# Fitting a helical minibinder to an HK97 gp10 family protein

This site on an HK97 gp10 family phage protein from Psychrobacter posed a problem of mixed chemistry. Aromatic and aliphatic side chains stretched across helices, strands and loops, with lysines and arginines among them, so a binder had to cover a long nonpolar surface while accommodating positive charge.

Target sequence: MSNNTFALDISRFTENTIRDIKKLRKEVQKELAGSIISDTPVDTGLARSNWIASKDAPANYSMPLATSSGNPVAEAQSKAFGEDGKFYLVNNVDYVYYLEFGHSSQAPQGMARKNMQRVTDNLRAQYG

Starting minibinder, 88 residues: DPKFLLDKEKTLKKLKESAKDEKDKENAKKAEEFFDLAISFFIKEIEALGFVMINGPDLSEEELEEVEEFFDNFDEEIEDFADSVLKQ

Here is the predicted structure of the unmutated complex.
């Protein structure tokens, strides 16, 4: 009789953990998109505007500035599909590699590696 | 910083306090182990996402297939771990 009450508490804890991780997935996708895009060095805006979010497969194209969104953060964040785990964010502009790894003056530690490390460190600190 | 919806310490403390016999205490420990594994899997998912962000133009077909398989199976793996905790 008492075992049924505790078994329900365990089941609810497990279900709540799964549900909250799926919701957290969406929030992490939005956070990474926002911070990576915002940290991408600005010259003409081409690199910052070419962080392309997509579902199911990474984008294999780049867009000229004339066709890009005026708000690339909002555009990428609108595609945070969280719960199915198939969010991709990539940048196919040729020189983005050098912005990430080449110690640019605006982003000396890059933008993708830095923000990935920050988010995973925060999760480990809170839950580890 | 992401907003975290689950307070691990508060929820687990309440669960451990409600455990009255050794079987309930063992199951509470398994629930804590499940939480730790679920967070570990989630961090791996974020790292896989980061791998694609950093290497996207240069990913091989095989590397992309491995990432896609991980994303496809993630929710099932979490639910399978949950079932293993509950099947005692």
């Amino acid at each position: 009789m008492s075992n049924n009450t505790f078994a329900l508490d365990i089941s609810r804890f497990t279900e709540n953990t799964i549900r909250d991780i799926k919701k957290l997935r969406k929030e992490v996708q939005k956070e990474l998109a926002g911070s990576i895009i915002s940290d991408t060095p600005v010259d003409t805006g081409l690199a910052r505007s070419n962080w392309i979010a997509s579902k199911d497969a990474p984008a294999n194209y780049s867009m000229p500035l004339a066709t890009s969104s005026g708000n690339p953060v909002a555009e990428a964040q609108s595609k945070a599909f969280g719960e199915d785990g198939k969010f991709y964010l990539v940048n196919n502009v040729d020189y983005v590699y050098y912005l990430e790894f080449g110690h640019s003056s605006q982003a000396p530690q890059g933008m993708a590696r830095k923000n990935m490390q920050r988010v995973t460190d925060n999760l480990r600190a809170q839950y580890g | 910083d992401p907003k975290f919806l689950l307070d691990k310490e508060k929820t687990l403390k309440k669960l451990k306090e409600s455990a009255k016999d050794e079987k309930d205490k063992e199951n509470a420990k398994k629930a804590e182990e499940f939480f730790d594994l679920a967070i570990s899997f989630f961090i791996k998912e974020i790292e896989a996402l980061g791998f694609v962000m950093i290497n996207g133009p240069d990913l091989s077909e095989e590397e992309l297939e491995e990432v896609e398989e991980f994303f496809d199976n993630f929710d099932e793996e979490i639910e399978d771990f949950a079932d293993s905790v509950l099947k005692q």

All structures and mutation effects were inferred from computational predictions, and none was measured. A script chose the mutations, and each variant was built on and compared with the parent, the best design up to that point. Mutations always refer to the binder.

## I39K

Binder I39, in helix 2, rested against target Y127. With lysine there, the variant ranked lower. K39 only grazed the ring, suggesting that a flexible, charged side chain covered this aromatic surface less well than isoleucine.

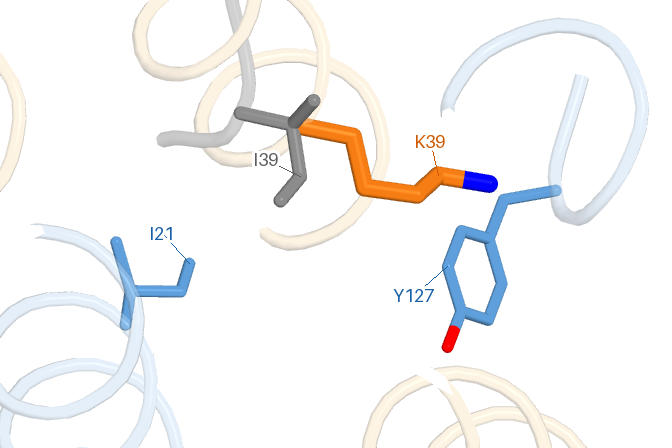
I39K near target I21 and Y127, with the old side chain gray, the new one orange and target residues blue. The close-ups each come from a single predicted structure, whose polar contacts are dashed; the text follows the consensus of the predictions, so the two can differ.

## G56N+L64P

Binder G56, in helix 2, lightly brushed target V90, while L64 in helix 3 lay against target P58. The predicted effect was negative. Neither replacement kept a consistent contact, and binder I54 lost target F101. Proline may have disturbed helix 3, or asparagine may have suited the backbone less well than glycine.

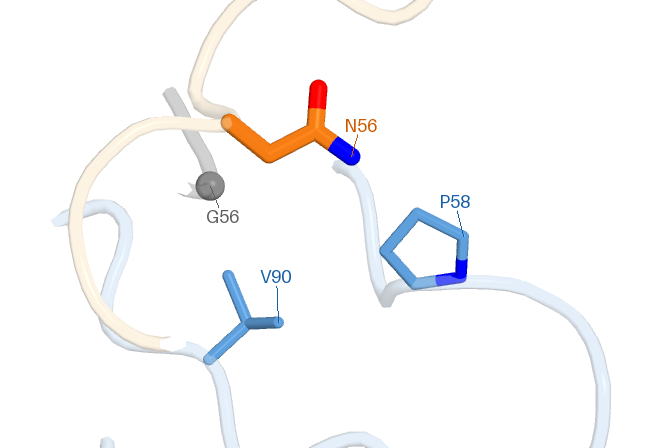
G56N with target P58 and V90.

## L12E+D72N

In helix 1, binder L12 met target F13; in helix 3, D72 formed a salt bridge with target K86. The variant was a poorer predicted binder. E12 scarcely reached the ring, and N72 offered the lysine a hydrogen bond instead. Either the reduced nonpolar cover or the missing charge pair could have been responsible.

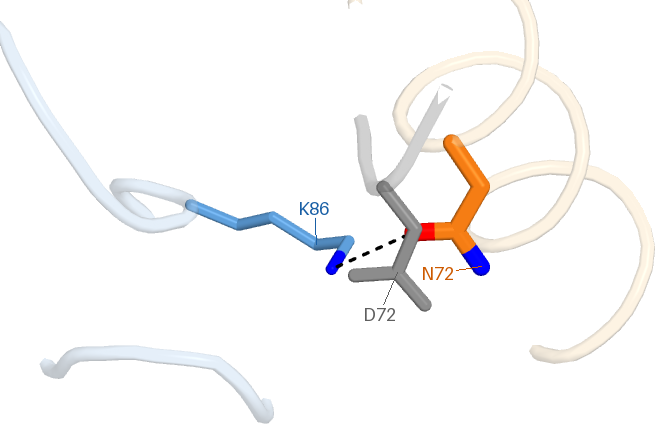
D72N beside target K86.

## E45K

Binder E45, in helix 2, lay along target R25 and formed a salt bridge with it. Reversing the charge brought a large predicted loss. K45 found no stable partner, and neighboring binder I46 lost target T120. The likely cause was that attraction to the arginine had turned into repulsion.

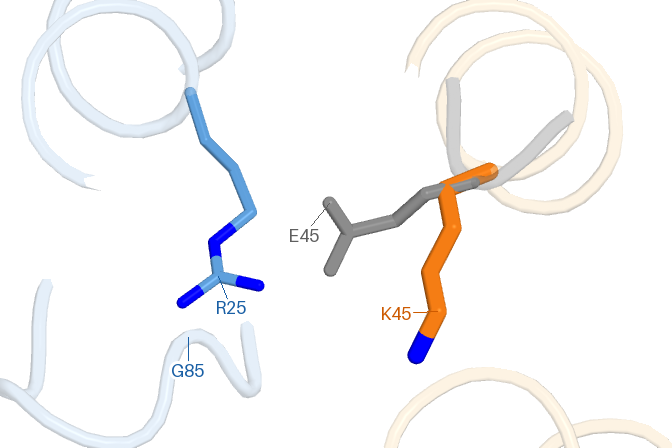
E45K with target R25 and G85.

## L12M+D75Q

Binder L12 touched target F13, and D75 in helix 3 paired with target R25. The ranking was essentially unchanged, and the parent stayed. The binder settled into a different position, with M12 still on the ring and Q75 contacting target I18 and hydrogen-bonding to target K22. These contacts may have offset losses elsewhere, including binder F34's hold on target T17 and I18.

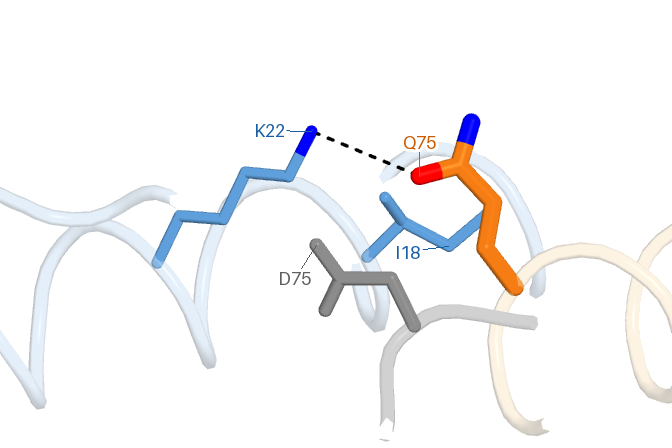
D75Q with target I18 and K22, the old binder overlaid on the new pose.

## E45P

Proline replaced binder E45, the salt-bridge partner of target R25. This variant ranked far lower. The binder could not be placed reliably, so no new contacts could be read. Proline removes both the charge and a backbone hydrogen-bond donor, and plausibly disrupted helix 2 as well as the ion pair.

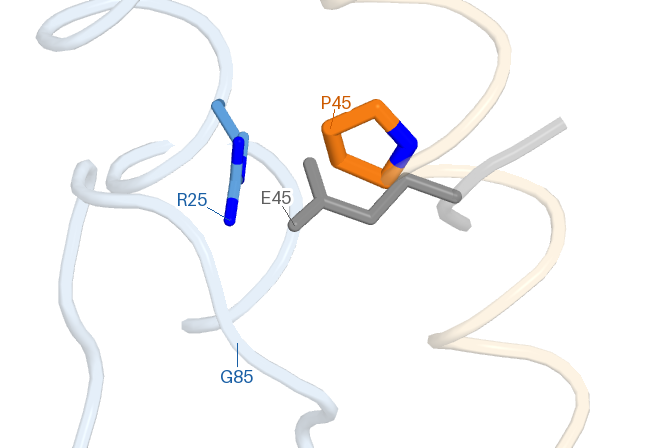
E45P with target R25 and G85.

## V52T

Binder V52, in helix 2, sat against Y88 on a target strand. The predicted effect was neutral, and the mutation was not kept. T52 preserved the contact, probably because threonine has nearly the same branched shape as valine.

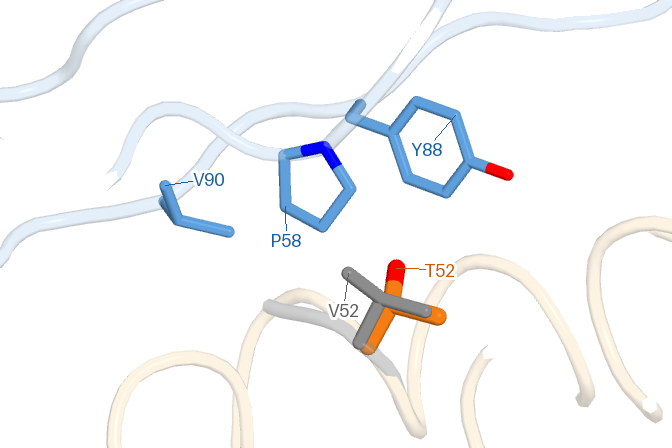
V52T among target P58, Y88 and V90.

## I78L

Binder I78, in helix 3, contacted target I18. Leucine gave a large predicted gain, and this variant became the parent. L78 reached both I18 and I21 of the target, while binder D75 gained a salt bridge to target K22 and binder E79 met target I18. Moving the side-chain branch outward apparently improved the fit against the target helix without sacrificing hydrophobicity.

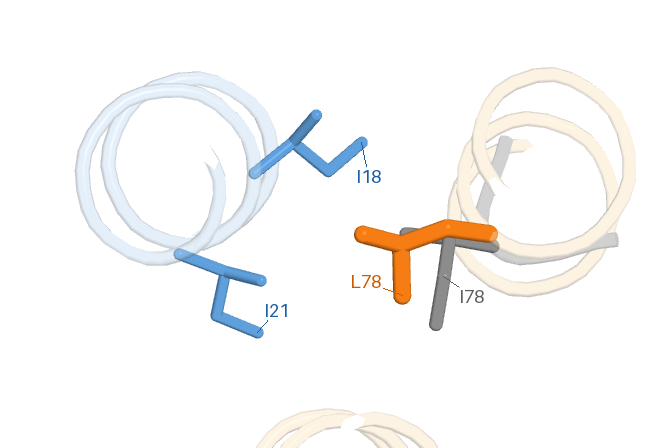
I78L with target I18 and I21.

## A19W+F34S

Binder A19, in a loop, touched target F6, and F34 in helix 2 spanned target T14, T17 and I18. The pair ranked lower than the new parent. W19 still met F6, but S34 made no lasting contact. Serine was probably too small to fill the ring's place, although a cost from tryptophan could not be excluded.

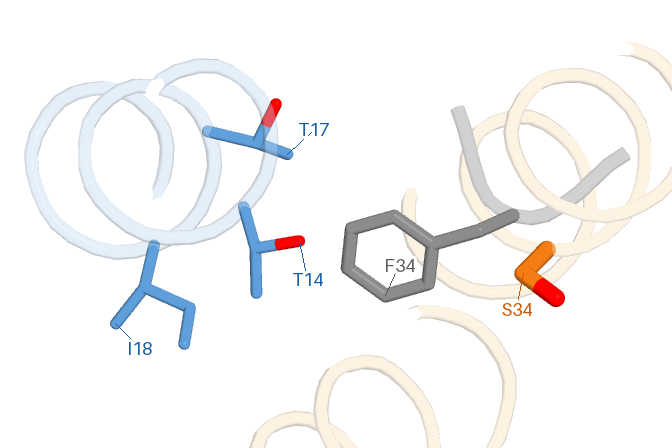
F34S with target T14, T17 and I18.

## I43Q+E68W

Binder I43, in helix 2, nestled against target T120, L123 and R124; E68 in helix 3 skimmed target D56, A57, P58 and Y88. The predicted effect was strongly negative. Q43 made only marginal contact with target R124 and Y127, whereas W68 lay across target K86, F87 and Y88 and hydrogen-bonded to the tyrosine. Lost packing at position 43 may have outweighed these additions, or the bulky indole may itself have fitted poorly.

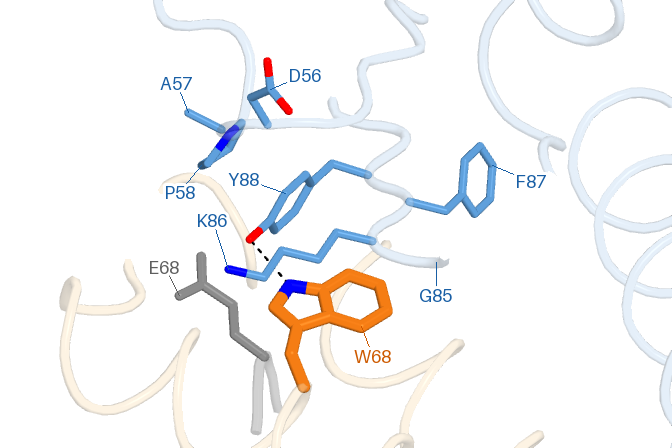
E68W with target D56, A57, P58 and G85 through Y88.

## A28R+A82L

Both binder alanines made only faint contacts, A28 in helix 2 with target F6 and I10, and A82 in helix 3 with target T14 and I18. The result was a much poorer predicted binder. R28 hardly engaged F6, and L82 pressed on T14, while the binder moved and its F34 lost target T14 and T17. One or both larger side chains may have crowded the interface.

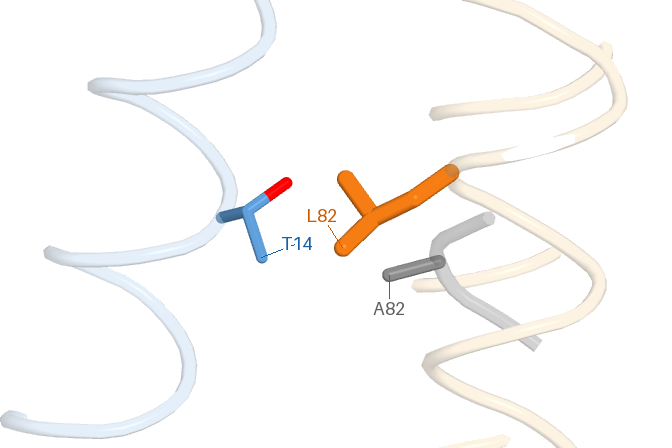
A82L beside target T14, the old binder overlaid on the new pose.

## F71W

Binder F71, in helix 3, leaned on target K86 and Y88. Enlarging the ring produced a predicted loss. W71 retained both partners, but the salt bridge from binder D75 to target K22 disappeared. The local contacts did not explain the result.

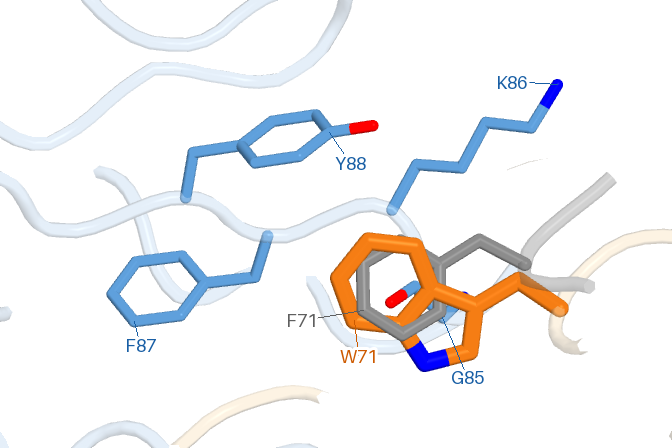
F71W with target G85, K86, F87 and Y88.

## N27L+E68S

Binder N27, in helix 2, sat at the fringe of target F6 and I10, as E68 did with target D56, A57, P58 and Y88. The variant ranked higher, and both mutations joined I78L in the parent. L27 settled against target F6, S68 hydrogen-bonded to target K86, and binder A31 gained target I10. Nonpolar cover for the ring and a compact polar partner for the lysine were both plausible benefits, but neither was tested alone.

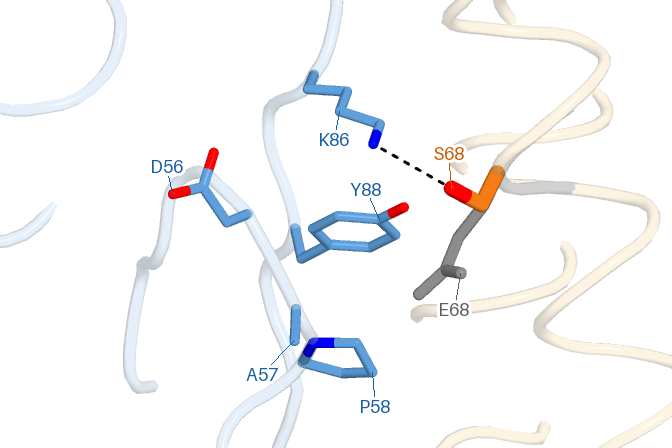
E68S with target D56, A57, P58, K86 and Y88.

## L12I+L78D

Binder L12 rested on target F13, and L78 bridged target I18 and I21. A large predicted loss followed. I12 stayed on the ring, but D78 had no persistent contact and the binder changed position. Placing a carboxylate against two isoleucines seemed the likelier cause, as its lost hydration would go uncompensated.

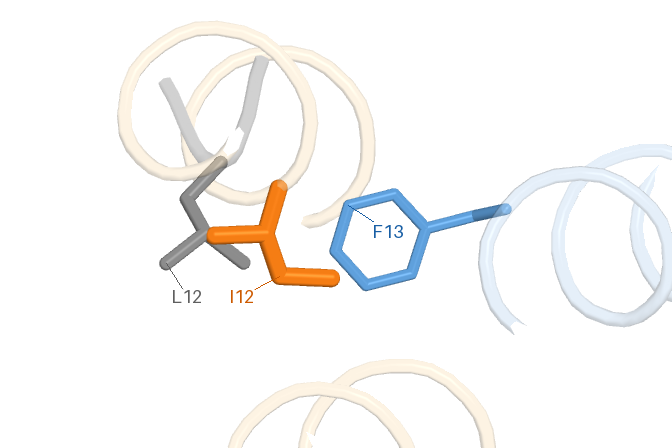
L12I beside target F13.

## L27Y+D75Y

Binder L27 covered target F6, while D75 touched target K22 and formed a salt bridge with target R25. The double tyrosine variant ranked far lower. Y27 contacted target F6 and A7, and Y75 lay against both basic residues without pairing charges. Because the earlier variant containing D75Q had tolerated losing that charge, added bulk at either site seemed a better explanation.

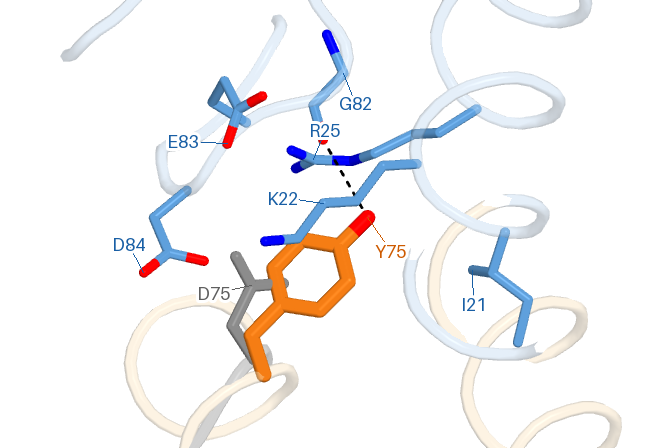
D75Y with target I21, K22, R25 and G82 through D84.

## D24Q

Binder D24, in helix 2, bordered target F6. Glutamine made no appreciable difference to the ranking, and the parent was retained. Q24 kept that contact and hydrogen-bonded to target N3, but binder A31 lost target I10. A bond so near the target's terminus, probably exposed to water, may have been worth little.

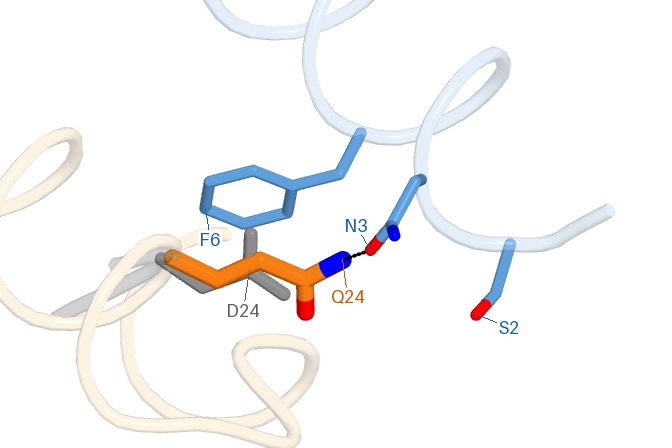
D24Q with target S2, N3 and F6.

## L12I+D24Q

Binder L12 and D24 touched target F13 and F6, respectively. Together the mutations ranked about level with the parent, and neither was adopted. Both rings remained in contact, and Q24 again bonded to target N3. Position 12 appeared to accept different aliphatic shapes, which further implicated L78D in the earlier loss.

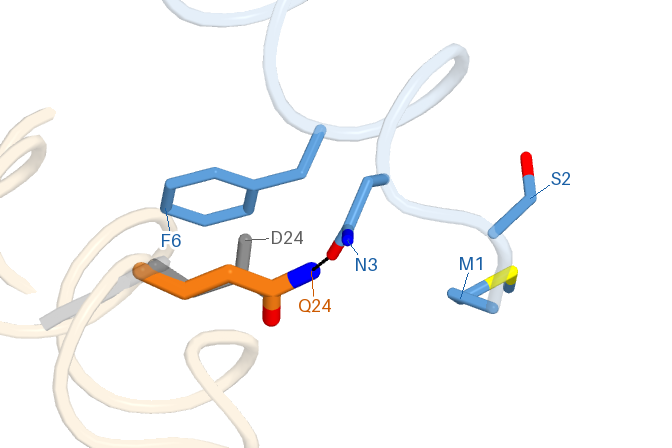
D24Q with target M1, S2, N3 and F6.

## D24Q+F42L

Binder D24 adjoined target F6, and F42 in helix 2 reached target I21, L24, R25 and L123. The predicted effect was negative. Q24 repeated its bond to target N3, while L42 lost I21 but kept the other partners. As D24Q alone had been neutral, the shorter reach of leucine was the probable cause.

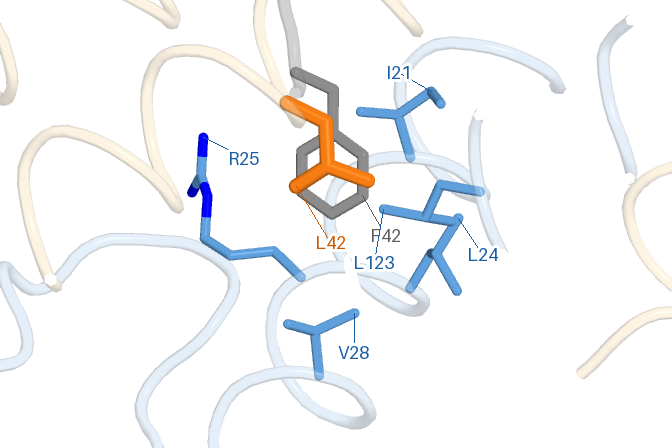
F42L among target I21, L24, R25, V28 and L123.

## S18A

Binder S18, in helix 1, made glancing contact with target F6. There was no clear predicted gain or loss, so the parent stood. A18 met the ring more fully, but binder F74 lost target I21, and these small changes may have balanced out.

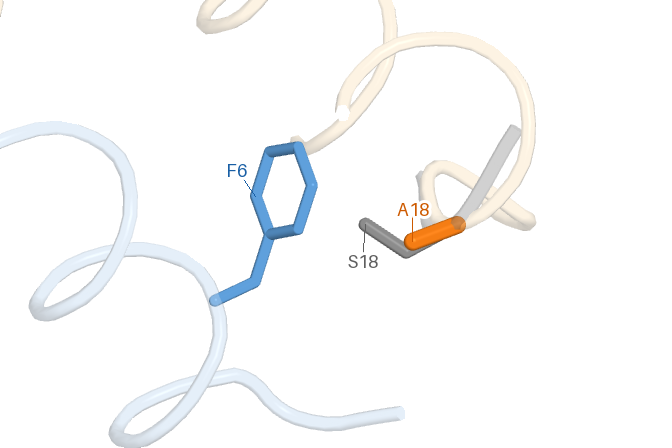
S18A beside target F6.

## The final design: N27L+E68S+I78L

The best design carried N27L+E68S+I78L. It was a far better predicted binder than the starting sequence, with a confidently modelled interface.

Final sequence: DPKFLLDKEKTLKKLKESAKDEKDKELAKKAEEFFDLAISFFIKEIEALGFVMINGPDLSEEELEEVSEFFDNFDEELEDFADSVLKQ

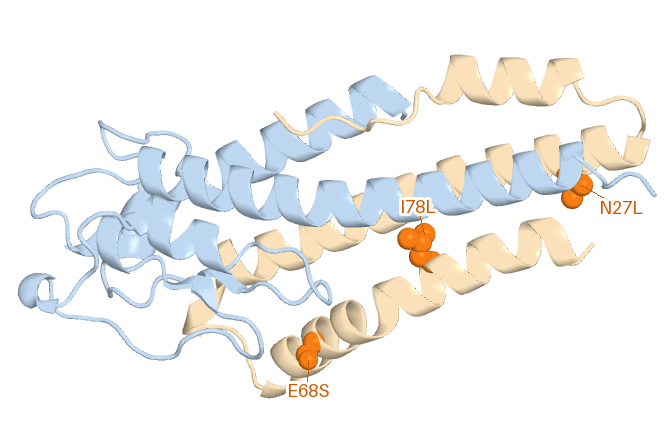
The final complex, with the target pale blue, the binder pale orange and side chains that differ from the start as orange spheres.

## What this target wants from a binder

The predictions favored closely fitted nonpolar side chains along the target helices. The clearest case was leucine at binder position 78, against target I18 and I21. Binder I39 and F42 also appeared to carry this surface, as did F34 and I43 on the weaker evidence of paired mutations. Position 12 tolerated leucine, isoleucine or methionine against target F13.

Around this core, the predictions favored glutamate at binder position 45 opposite target R25, and phenylalanine over tryptophan at 71. Leucine at 27, on target F6, and serine at 68, beside target K86, were favored as a pair. Conservative changes at binder positions 18, 24 and 52 mattered little.

The predictions disfavored charge at nonpolar contacts, lysine facing target R25, and variants that put proline into a helix. Variants adding bulk at binder positions 28 and 82, or 27 and 75, also ranked far lower. New contacts alone did not ensure a predicted gain; side chains that matched the local size and charge while preserving neighboring packing appeared to be the better choice.